# A two-helix minibinder against 8562_t:CDS:1 from Funneliformis

A methionine sits on a helix of the Funneliformis protein 8562_t:CDS:1, with an arginine one turn before it and a pair of lysines just after. This meeting of hydrophobic and charged side chains marks the site addressed here by a 67-residue minibinder. Nothing was assayed: all structures and effects on binding are a model's predictions.

Target sequence: MRKIIEFIIKYINNDKVKFNQEVARLLQAFIIDGHLNVPHAIDPVTMYNELSSTNRPPRTRLTHTRGVLRVTVSQQARQIQINDYNVISRATDMLKKAMTLSESEDYQYLSSQVNFIIKRQS

Starting binder: MPSSSFFDKDYLEVAEVAADFLIGPLLANDDGGDADAAVREAQDFFVALFSRILRRYREEAERRRRQ

The predicted pose of the binder on its target:
């Protein structure tokens, strides 16, 4: 029993385990807290501005389901003090696999609304 | 290409993330927190995440069968 506990403690201090625990915290915010289920509450103009932030010229590259999802994951990550870009990217990929087809279609529709704005601004 | 493997690389990675999240609360007894509540929270997350992955797999298989 004591050796098993010591092994698990050493396992938990592993950098990969710590990385995965941060990914899980982000996933929990979307799956348990319901953020994934409310893409209609996201303002397409606000999303466009987030995708275009720090760029001097207006954004001309169209976006897609993963692109708008990544922005929402990044916003949540900032709120819970997760700054590792690789954690954000991994959680986004996993959420894309965990969303239902209906949720995926809702995020796809959001990306279409943002693309309409991109086309008008360029 | 249809995802015919239930445990392809990406789904196994999700299972690893969920397992790593669950192990933390099981070993956090000495941190002064409520270990039983933390374990229940991690279990609820694992069930929710895994259920969504299985649902998506079934949805994708159904869509491909109709094509």
């Amino acid at each position: 029993m004591r050796k098993i506990i010591e092994f698990i403690i050493k396992y938990i201090n592993n950098d990969k385990v710590k990385f995965n625990q941060e990914v899980a915290r982000l996933l929990q915010a979307f799956i348990i807290d319901g953020h994934l289920n409310v893409p209609h509450a996201i303002d397409p103009v606000t999303m466009y501005n987030e995708l275009s932030s720090t760029n001097r010229p207006p954004r001309t590259r169209l976006t897609h389901t993963r692109g708008v999802l990544r922005v929402t994951v990044s916003q949540q990550a900032r709120q819970i003090q997760i700054n590792d870009y690789n954690v954000i990217s991994r959680a986004t990929d996993m959420l894309k696999k965990a969303m239902t087809l209906s949720e995926s279609e809702d995020y796809q529709y959001l990306s279409s609304q943002v693309n309409f704005i991109i086309k008008r601004q360029s | 290409m249809p995802s015919s493997s239930f445990f392809d690389k990406d789904y196994l990675e999700v299972a690893e993330v969920a397992a790593d999240f669950l192990i933390g609360p099981l070993l956090a007894n000495d941190d002064g927190g409520d270990a039983d509540a933390a374990v229940r929270e991690a279990q609820d997350f694992f069930v929710a995440l895994f259920s969504r992955i299985l649902r998506r797999y079934r949805e994708e298989a159904e869509r491909r069968r109709r094509q």

The binder's first helix runs past target Asn20, Ala24 and Met94. Its second reaches from target Gln28 and Ile31 to the loop around Thr100. All substitutions are in the binder, and each mutant is compared with the parent, the best design so far.

## The helical face around target Gln28

The mutant with Glu41Asp and Arg52Glu scores below the starting design. In the parent's second helix, Glu41 hydrogen-bonds to target Gln28, while Arg52 packs on target Ile31 and Ala98, bonds to the Ala98 backbone and forms a salt bridge with Glu103. The mutant cannot be placed reliably, but aspartate has less reach, and reversing the charge at 52 would probably repel target Glu103.

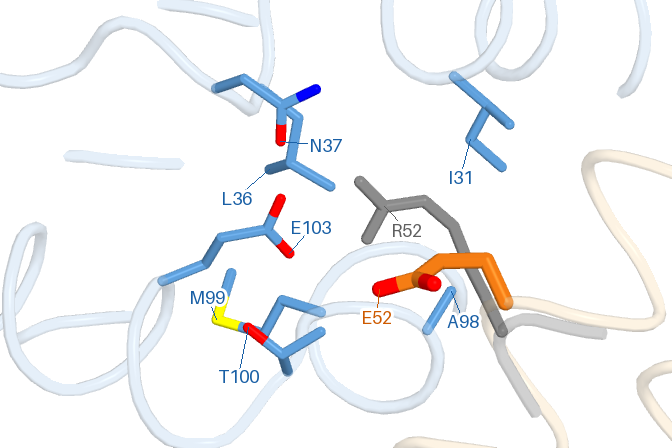
Arg52Glu overlaid on the parent's pose near target Ile31, Ala98 and Glu103, with the old side chain gray, the new one orange and target residues blue. In every panel, a dashed line is a polar contact in that particular model; the description keeps to bonds found in a majority of the models.

With Phe21Leu and Leu49Met, predicted affinity increases sharply. On the first helix, Leu21 keeps the phenylalanine's contact with target Ala24 but not with Gln28. On the second, Leu49 reached only target Ile31, whereas Met49 also packs on Leu27, Met94 and Ala98. A long, flexible side chain plausibly fills this hydrophobic space between target helices better, though either substitution may contribute. Both enter the parent.

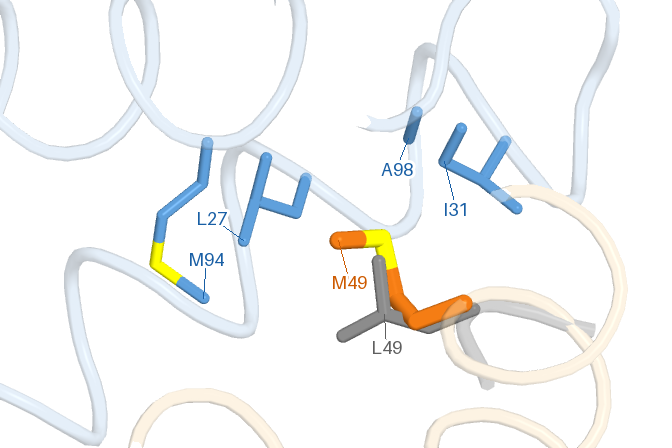
Leu49Met among target Leu27, Ile31, Met94 and Ala98.

Leu21Val together with Glu41Gly is predicted to be deleterious. Valine only grazes target Gln21 and Ala24, the latter a packing partner of leucine, and glycine gives up the hydrogen bond to target Gln28. Both side chains seem too short for this face.

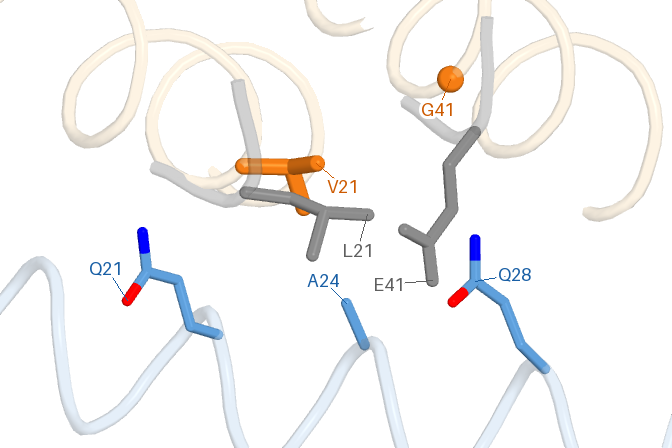
Leu21Val and Glu41Gly opposite target Gln21, Ala24 and Gln28.

## Around target Met94 and the neighboring loop

The Glu16Asp and Arg52Pro mutant scores far below the parent. Its position on the target is uncertain. Aspartate shortens the first-helix side chain that pairs with target Lys16. Proline cannot supply the arginine's bonds to target Ala98 and Glu103, and is likely to distort the second helix as well.

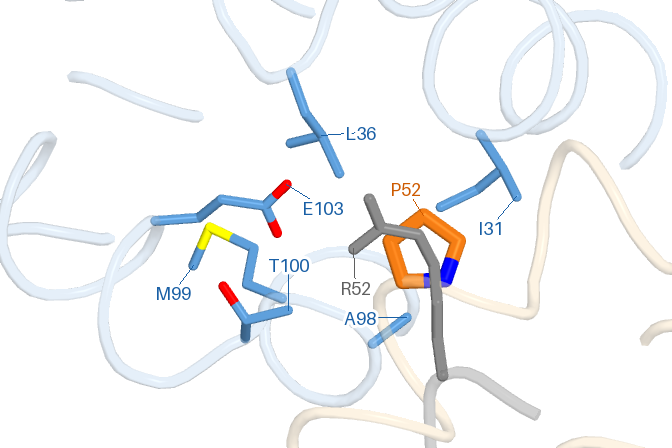
Arg52Pro overlaid on the parent's pose beside target Ile31, Ala98 and Glu103.

Combining Glu13Leu with Met49Trp greatly reduces predicted binding. No dependable complex emerges. The parent's Glu13, on the first helix, lies against target Met94 and forms a salt bridge with Lys97, which leucine cannot do. Tryptophan's rigid rings may also be too bulky for the space methionine occupies.

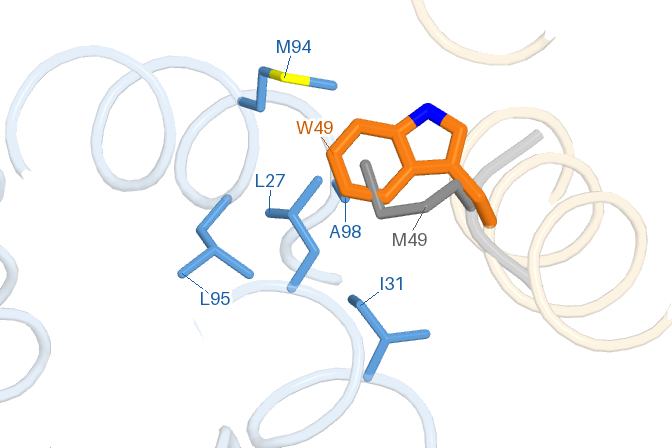
Met49Trp amid target Leu27, Ile31, Met94, Leu95 and Ala98.

Val17Ile plus Phe45Tyr is predicted to bind much more weakly. On the first helix, Ile17 meets the same target residues as valine: Asn20, Ala24 and Met94. On the second, Tyr45 keeps target Ala24 and Leu27 but loses Gln28. An extra methyl or hydroxyl may crowd a close fit, although such modest contact changes hardly explain so large a drop.

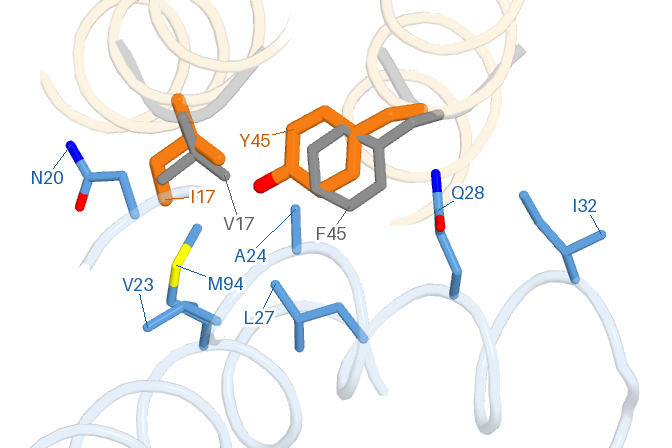
Val17Ile and Phe45Tyr facing target Asn20, Ala24, Leu27, Gln28 and Met94.

For Arg56Lys and Glu60Asp, predicted affinity decreases steeply. Late in the parent's second helix, Arg56 packs on target Thr100 and hydrogen-bonds to the backbone of Lys96 and Met99, while Glu60 just brushes target Leu101. The mutant's arrangement is unresolved. Lysine keeps the charge but lacks the broad guanidinium group, which may be what the backbone carbonyls require.

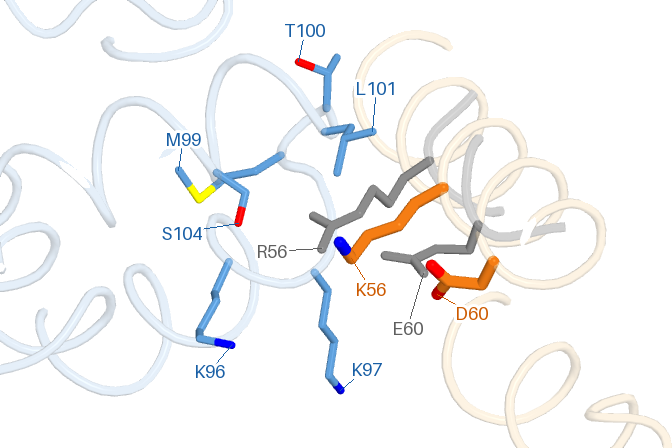
Arg56Lys and Glu60Asp near target Lys96, Met99, Thr100 and Leu101.

## From the target's first helix to its central patch

The pair Leu12Arg and Asp20Ala, both on the binder's first helix, is predicted to be beneficial. Arg12 packs on target Tyr11, where leucine had no stable partner. Ala20 gives up the aspartate's hydrogen bond to target Asn20 and its contact with target Val17, but packs on Asn20 and Gln21 and keeps the backbone bond to Gln21. Nearby, binder Tyr11 gains target Phe7, and binder Ala15 gains target Tyr11. Wider packing may outweigh the lost polar bond, and both substitutions are carried forward.

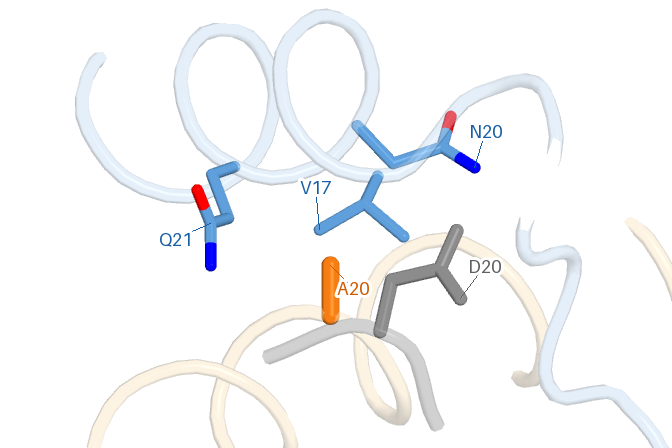
Asp20Ala beside target Val17, Asn20 and Gln21, with the old binder overlaid on the new pose.

With Ala18Tyr and Met49Val, predicted binding is much reduced. Ala18 rested on target Ile8, but tyrosine finds no consistent contact. Valine merely skims target Ile31 and Leu36, where methionine packed on these and on Leu27 and Met94. The newly gained contacts of binder Tyr11 and Arg12 also disappear. Position 49 appears to need length, and position 18 may have little room.

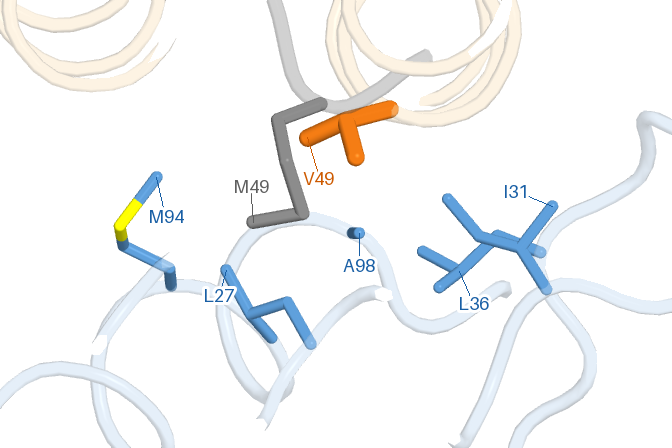
Met49Val near target Leu27, Ile31, Leu36, Met94 and Ala98.

Ala18Glu with Arg56Val is predicted to be strongly deleterious. The model settles on no clear binding mode. Glutamate would bring a charge toward hydrophobic target Ile8, and valine has no side-chain donor to replace the arginine's bond to the target Met99 backbone.

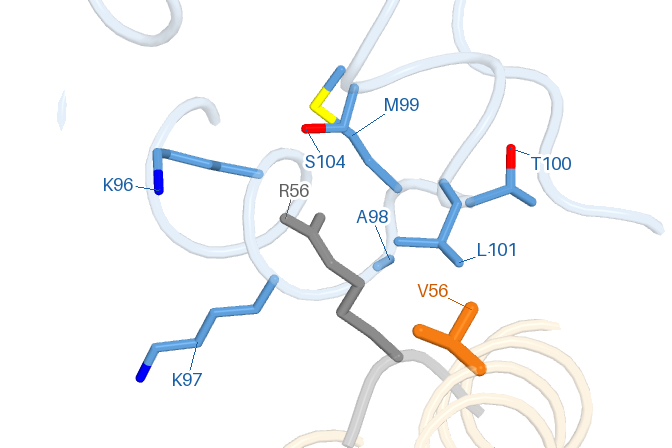
Arg56Val beside the target stretch from Lys96 to Leu101.

The mutant carrying Ala15Asn and Phe45Gln scores well below the parent. In the parent, Ala15 sits against target Phe7 and Tyr11, and Phe45 covers target Ala24, Leu27, Gln28 and Ile31. The mutant gives no trustworthy structure, but polar amides are probably poor partners for these largely nonpolar surfaces.

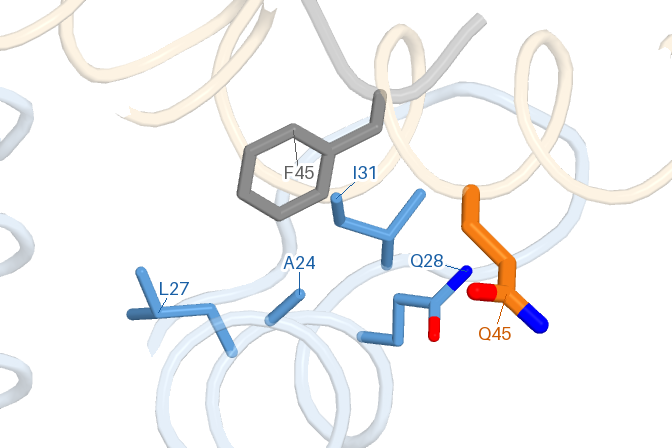
Phe45Gln overlaid on the parent's pose against target Ala24, Leu27, Gln28 and Ile31.

When Ile23Val accompanies Arg52Asn, predicted affinity decreases markedly. On the first helix, Val23 retains target Val17 but loses Ile12. Asn52 makes only glancing contact with target Ile31 and Ile32, whereas arginine bonded to the backbone of target Leu36 and Ala98 and paired with Glu103. Binder Arg55 and Glu59 also leave target Thr100, suggesting that Arg52 helps hold this end in place.

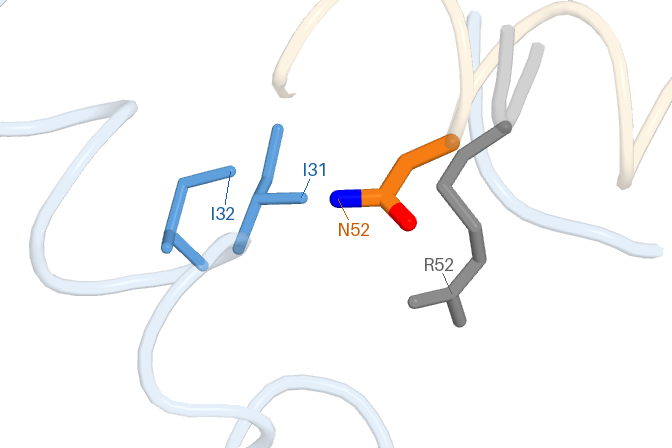
Arg52Asn near target Ile31 and Ile32, with the old binder overlaid on the new pose.

Leu21Lys and Arg55Gln give a mutant predicted to bind far more weakly. It has no well-defined pose to inspect. In this parent, Leu21 packs on target Ala24 and Gln28, so lysine could bury a charge close to target Arg25. Glutamine may also cover target Thr100 less well than the longer Arg55 of the second helix.

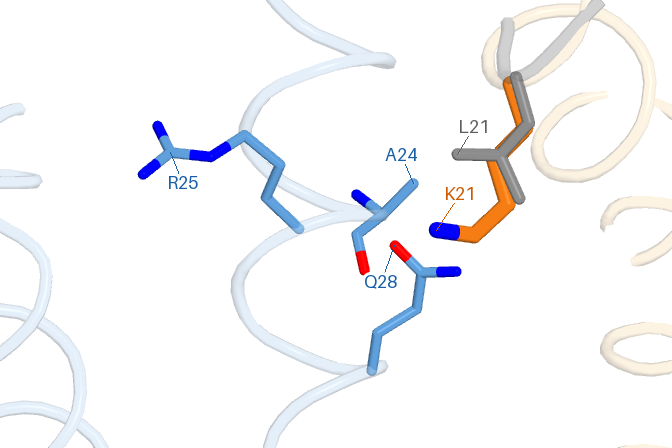
Leu21Lys overlaid on the parent's pose near target Ala24, Arg25 and Gln28.

Predicted binding is also heavily reduced by Leu21Ile with Phe45Lys. Again the geometry is uncertain. Isoleucine branches closer to the backbone than leucine and may fit target Ala24 less well, while lysine puts a charge where a ring covered target Leu27 and Ile31.

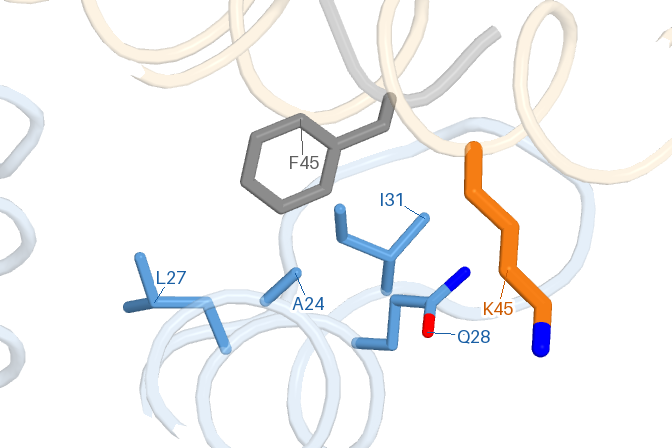
Phe45Lys overlaid on the parent's pose opposite target Ala24, Leu27, Gln28 and Ile31.

## The rim of the site

With Phe6Ala and Leu22Ala on the first helix, predicted binding is improved. Position 6 has no lasting target contact before or after. Leu22 packed on target Ile5, whereas alanine only brushes Ile8. Other contacts vanish too, including binder Ala18 with target Ile8 and binder Gln43 with target Ile5, so the contacts do not explain the gain. Both alanines join the parent.

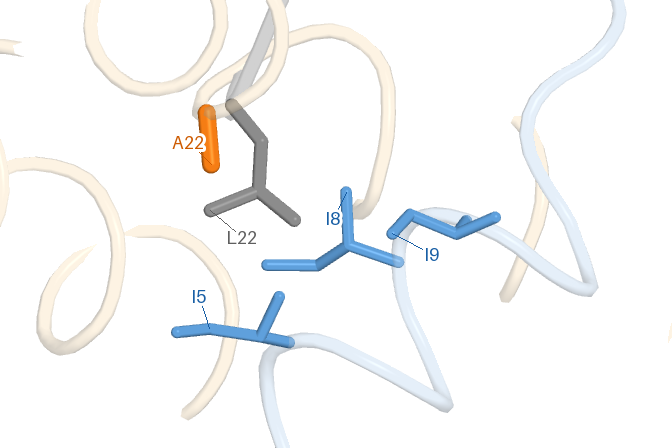
Leu22Ala near target Ile5, Ile8 and Ile9.

Val14Ile with Gln43Phe is predicted to be neutral. Either side chain at 14, on the first helix, scarcely reaches target Met94. On the second helix, Phe43 packs on target Ile4 and Phe7, where glutamine only grazed Ile4. The added packing brings no net predicted benefit, and the parent is retained.

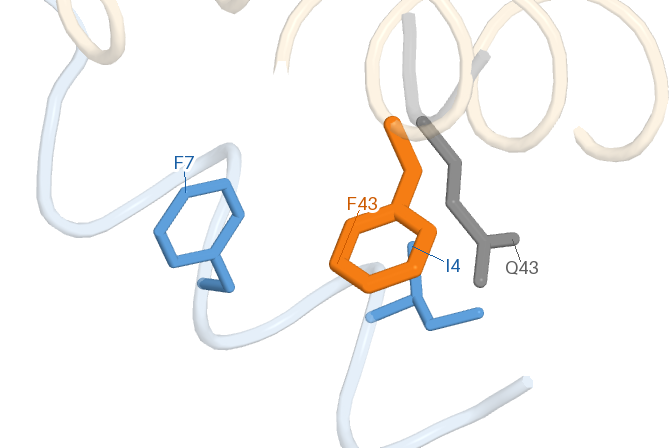
Gln43Phe beside target Ile4 and Phe7.

The Leu21Phe and Leu26Phe mutant scores below the parent. Phe21, the starting residue, meets target Ala24 and Gln28 just as leucine does, but binder Glu41 and Phe45 lose their hold on Gln28. Further along the first helix, Phe26 lacks the leucine's packing on target Ile5 and Ile8. Rings may be too bulky at one or both positions.

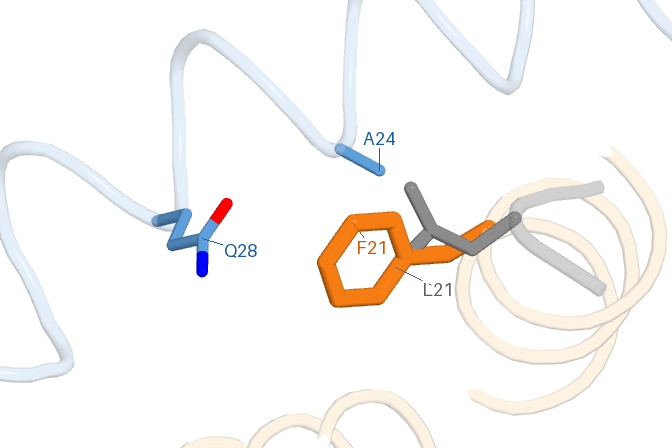
Leu21Phe against target Ala24 and Gln28.

## Target Lys97 and the adjoining backbone

Predicted affinity decreases with Glu13Gln and Glu59Thr. Gln13 still packs on target Met94 but, being uncharged, loses the salt bridge to Lys97. Near the end of the second helix, Thr59 keeps contact with target Leu101 but loses the glutamate's bond to its backbone and the packing on Thr100. Charge at 13 and reach at 59 may both matter.

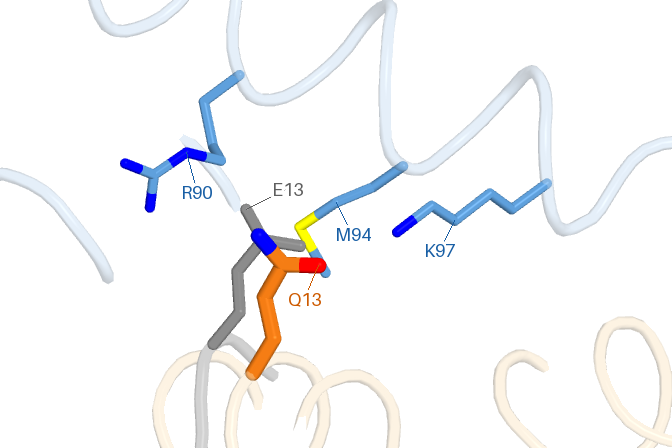
Glu13Gln near target Arg90, Met94 and Lys97.

Glu41Asp paired with Glu60Ser is predicted to be highly deleterious. Asp41 loses the hydrogen bond to target Gln28. Ser60 gains one to the target Lys97 backbone, where glutamate only skimmed Leu101, but the binder shifts: Phe45 leaves target Leu27 and Gln28, and Met49 leaves target Met94. The new bond apparently cannot offset the disturbed central packing.

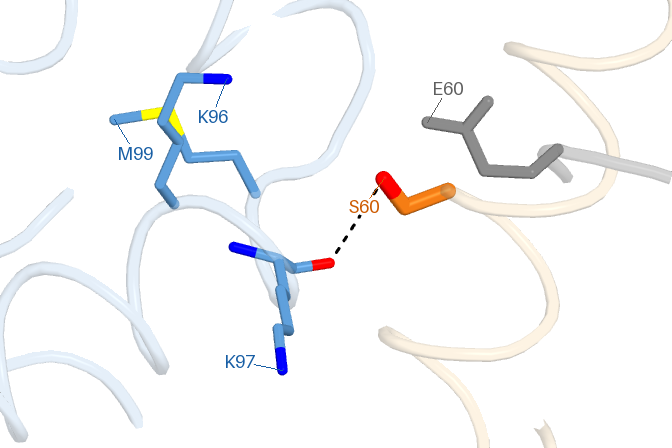
Glu60Ser near target Lys96, Lys97 and Met99, with the old binder overlaid on the new pose.

## The interface as a whole

The best design carries Phe6Ala, Leu12Arg, Asp20Ala, Phe21Leu, Leu22Ala and Leu49Met. It scores far above the starting design, and its interface is predicted with confidence.

Final binder: MPSSSAFDKDYREVAEVAAALAIGPLLANDDGGDADAAVREAQDFFVAMFSRILRRYREEAERRRRQ

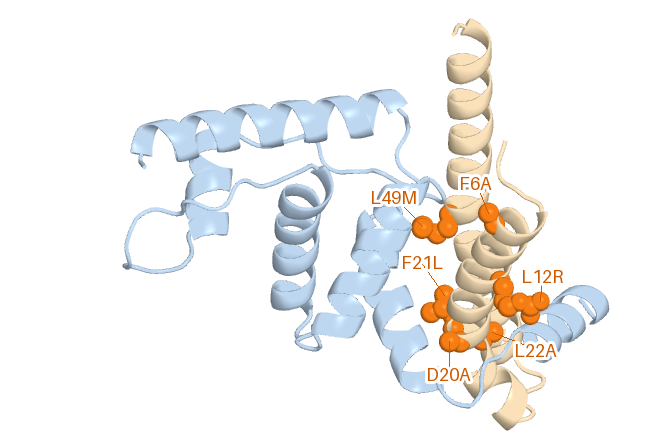
The final complex, with the target pale blue, the binder pale orange and side chains that differ from the start as orange spheres.

Because substitutions came in pairs, preferences at single positions remain inferences. At the center, the predictions favor closely fitted hydrophobic side chains on target Ala24, Leu27, Ile31 and Met94. The binder supplies valine at 17, leucine at 21, phenylalanine at 45 and a long, flexible methionine at 49. Along the target's first helix and around its Asn20, they favor alanines at binder positions 15, 18, 20 and 22, with leucine at 26.

Around this center, the favored polar side chains are long. Binder Glu13 pairs with target Lys97, Glu41 reaches target Gln28, and Glu59 bonds to the target Leu101 backbone. Binder Arg52 and Arg56 bond to the target backbone at Ala98 and Met99, and Arg52 also pairs with target Glu103.

The predictions disfavor shortening these polar side chains or replacing either arginine. They also argue against polar or charged groups on the hydrophobic patch, large rings at 18, 26 or 49, and new contacts at the rim that come at the expense of packing in the center.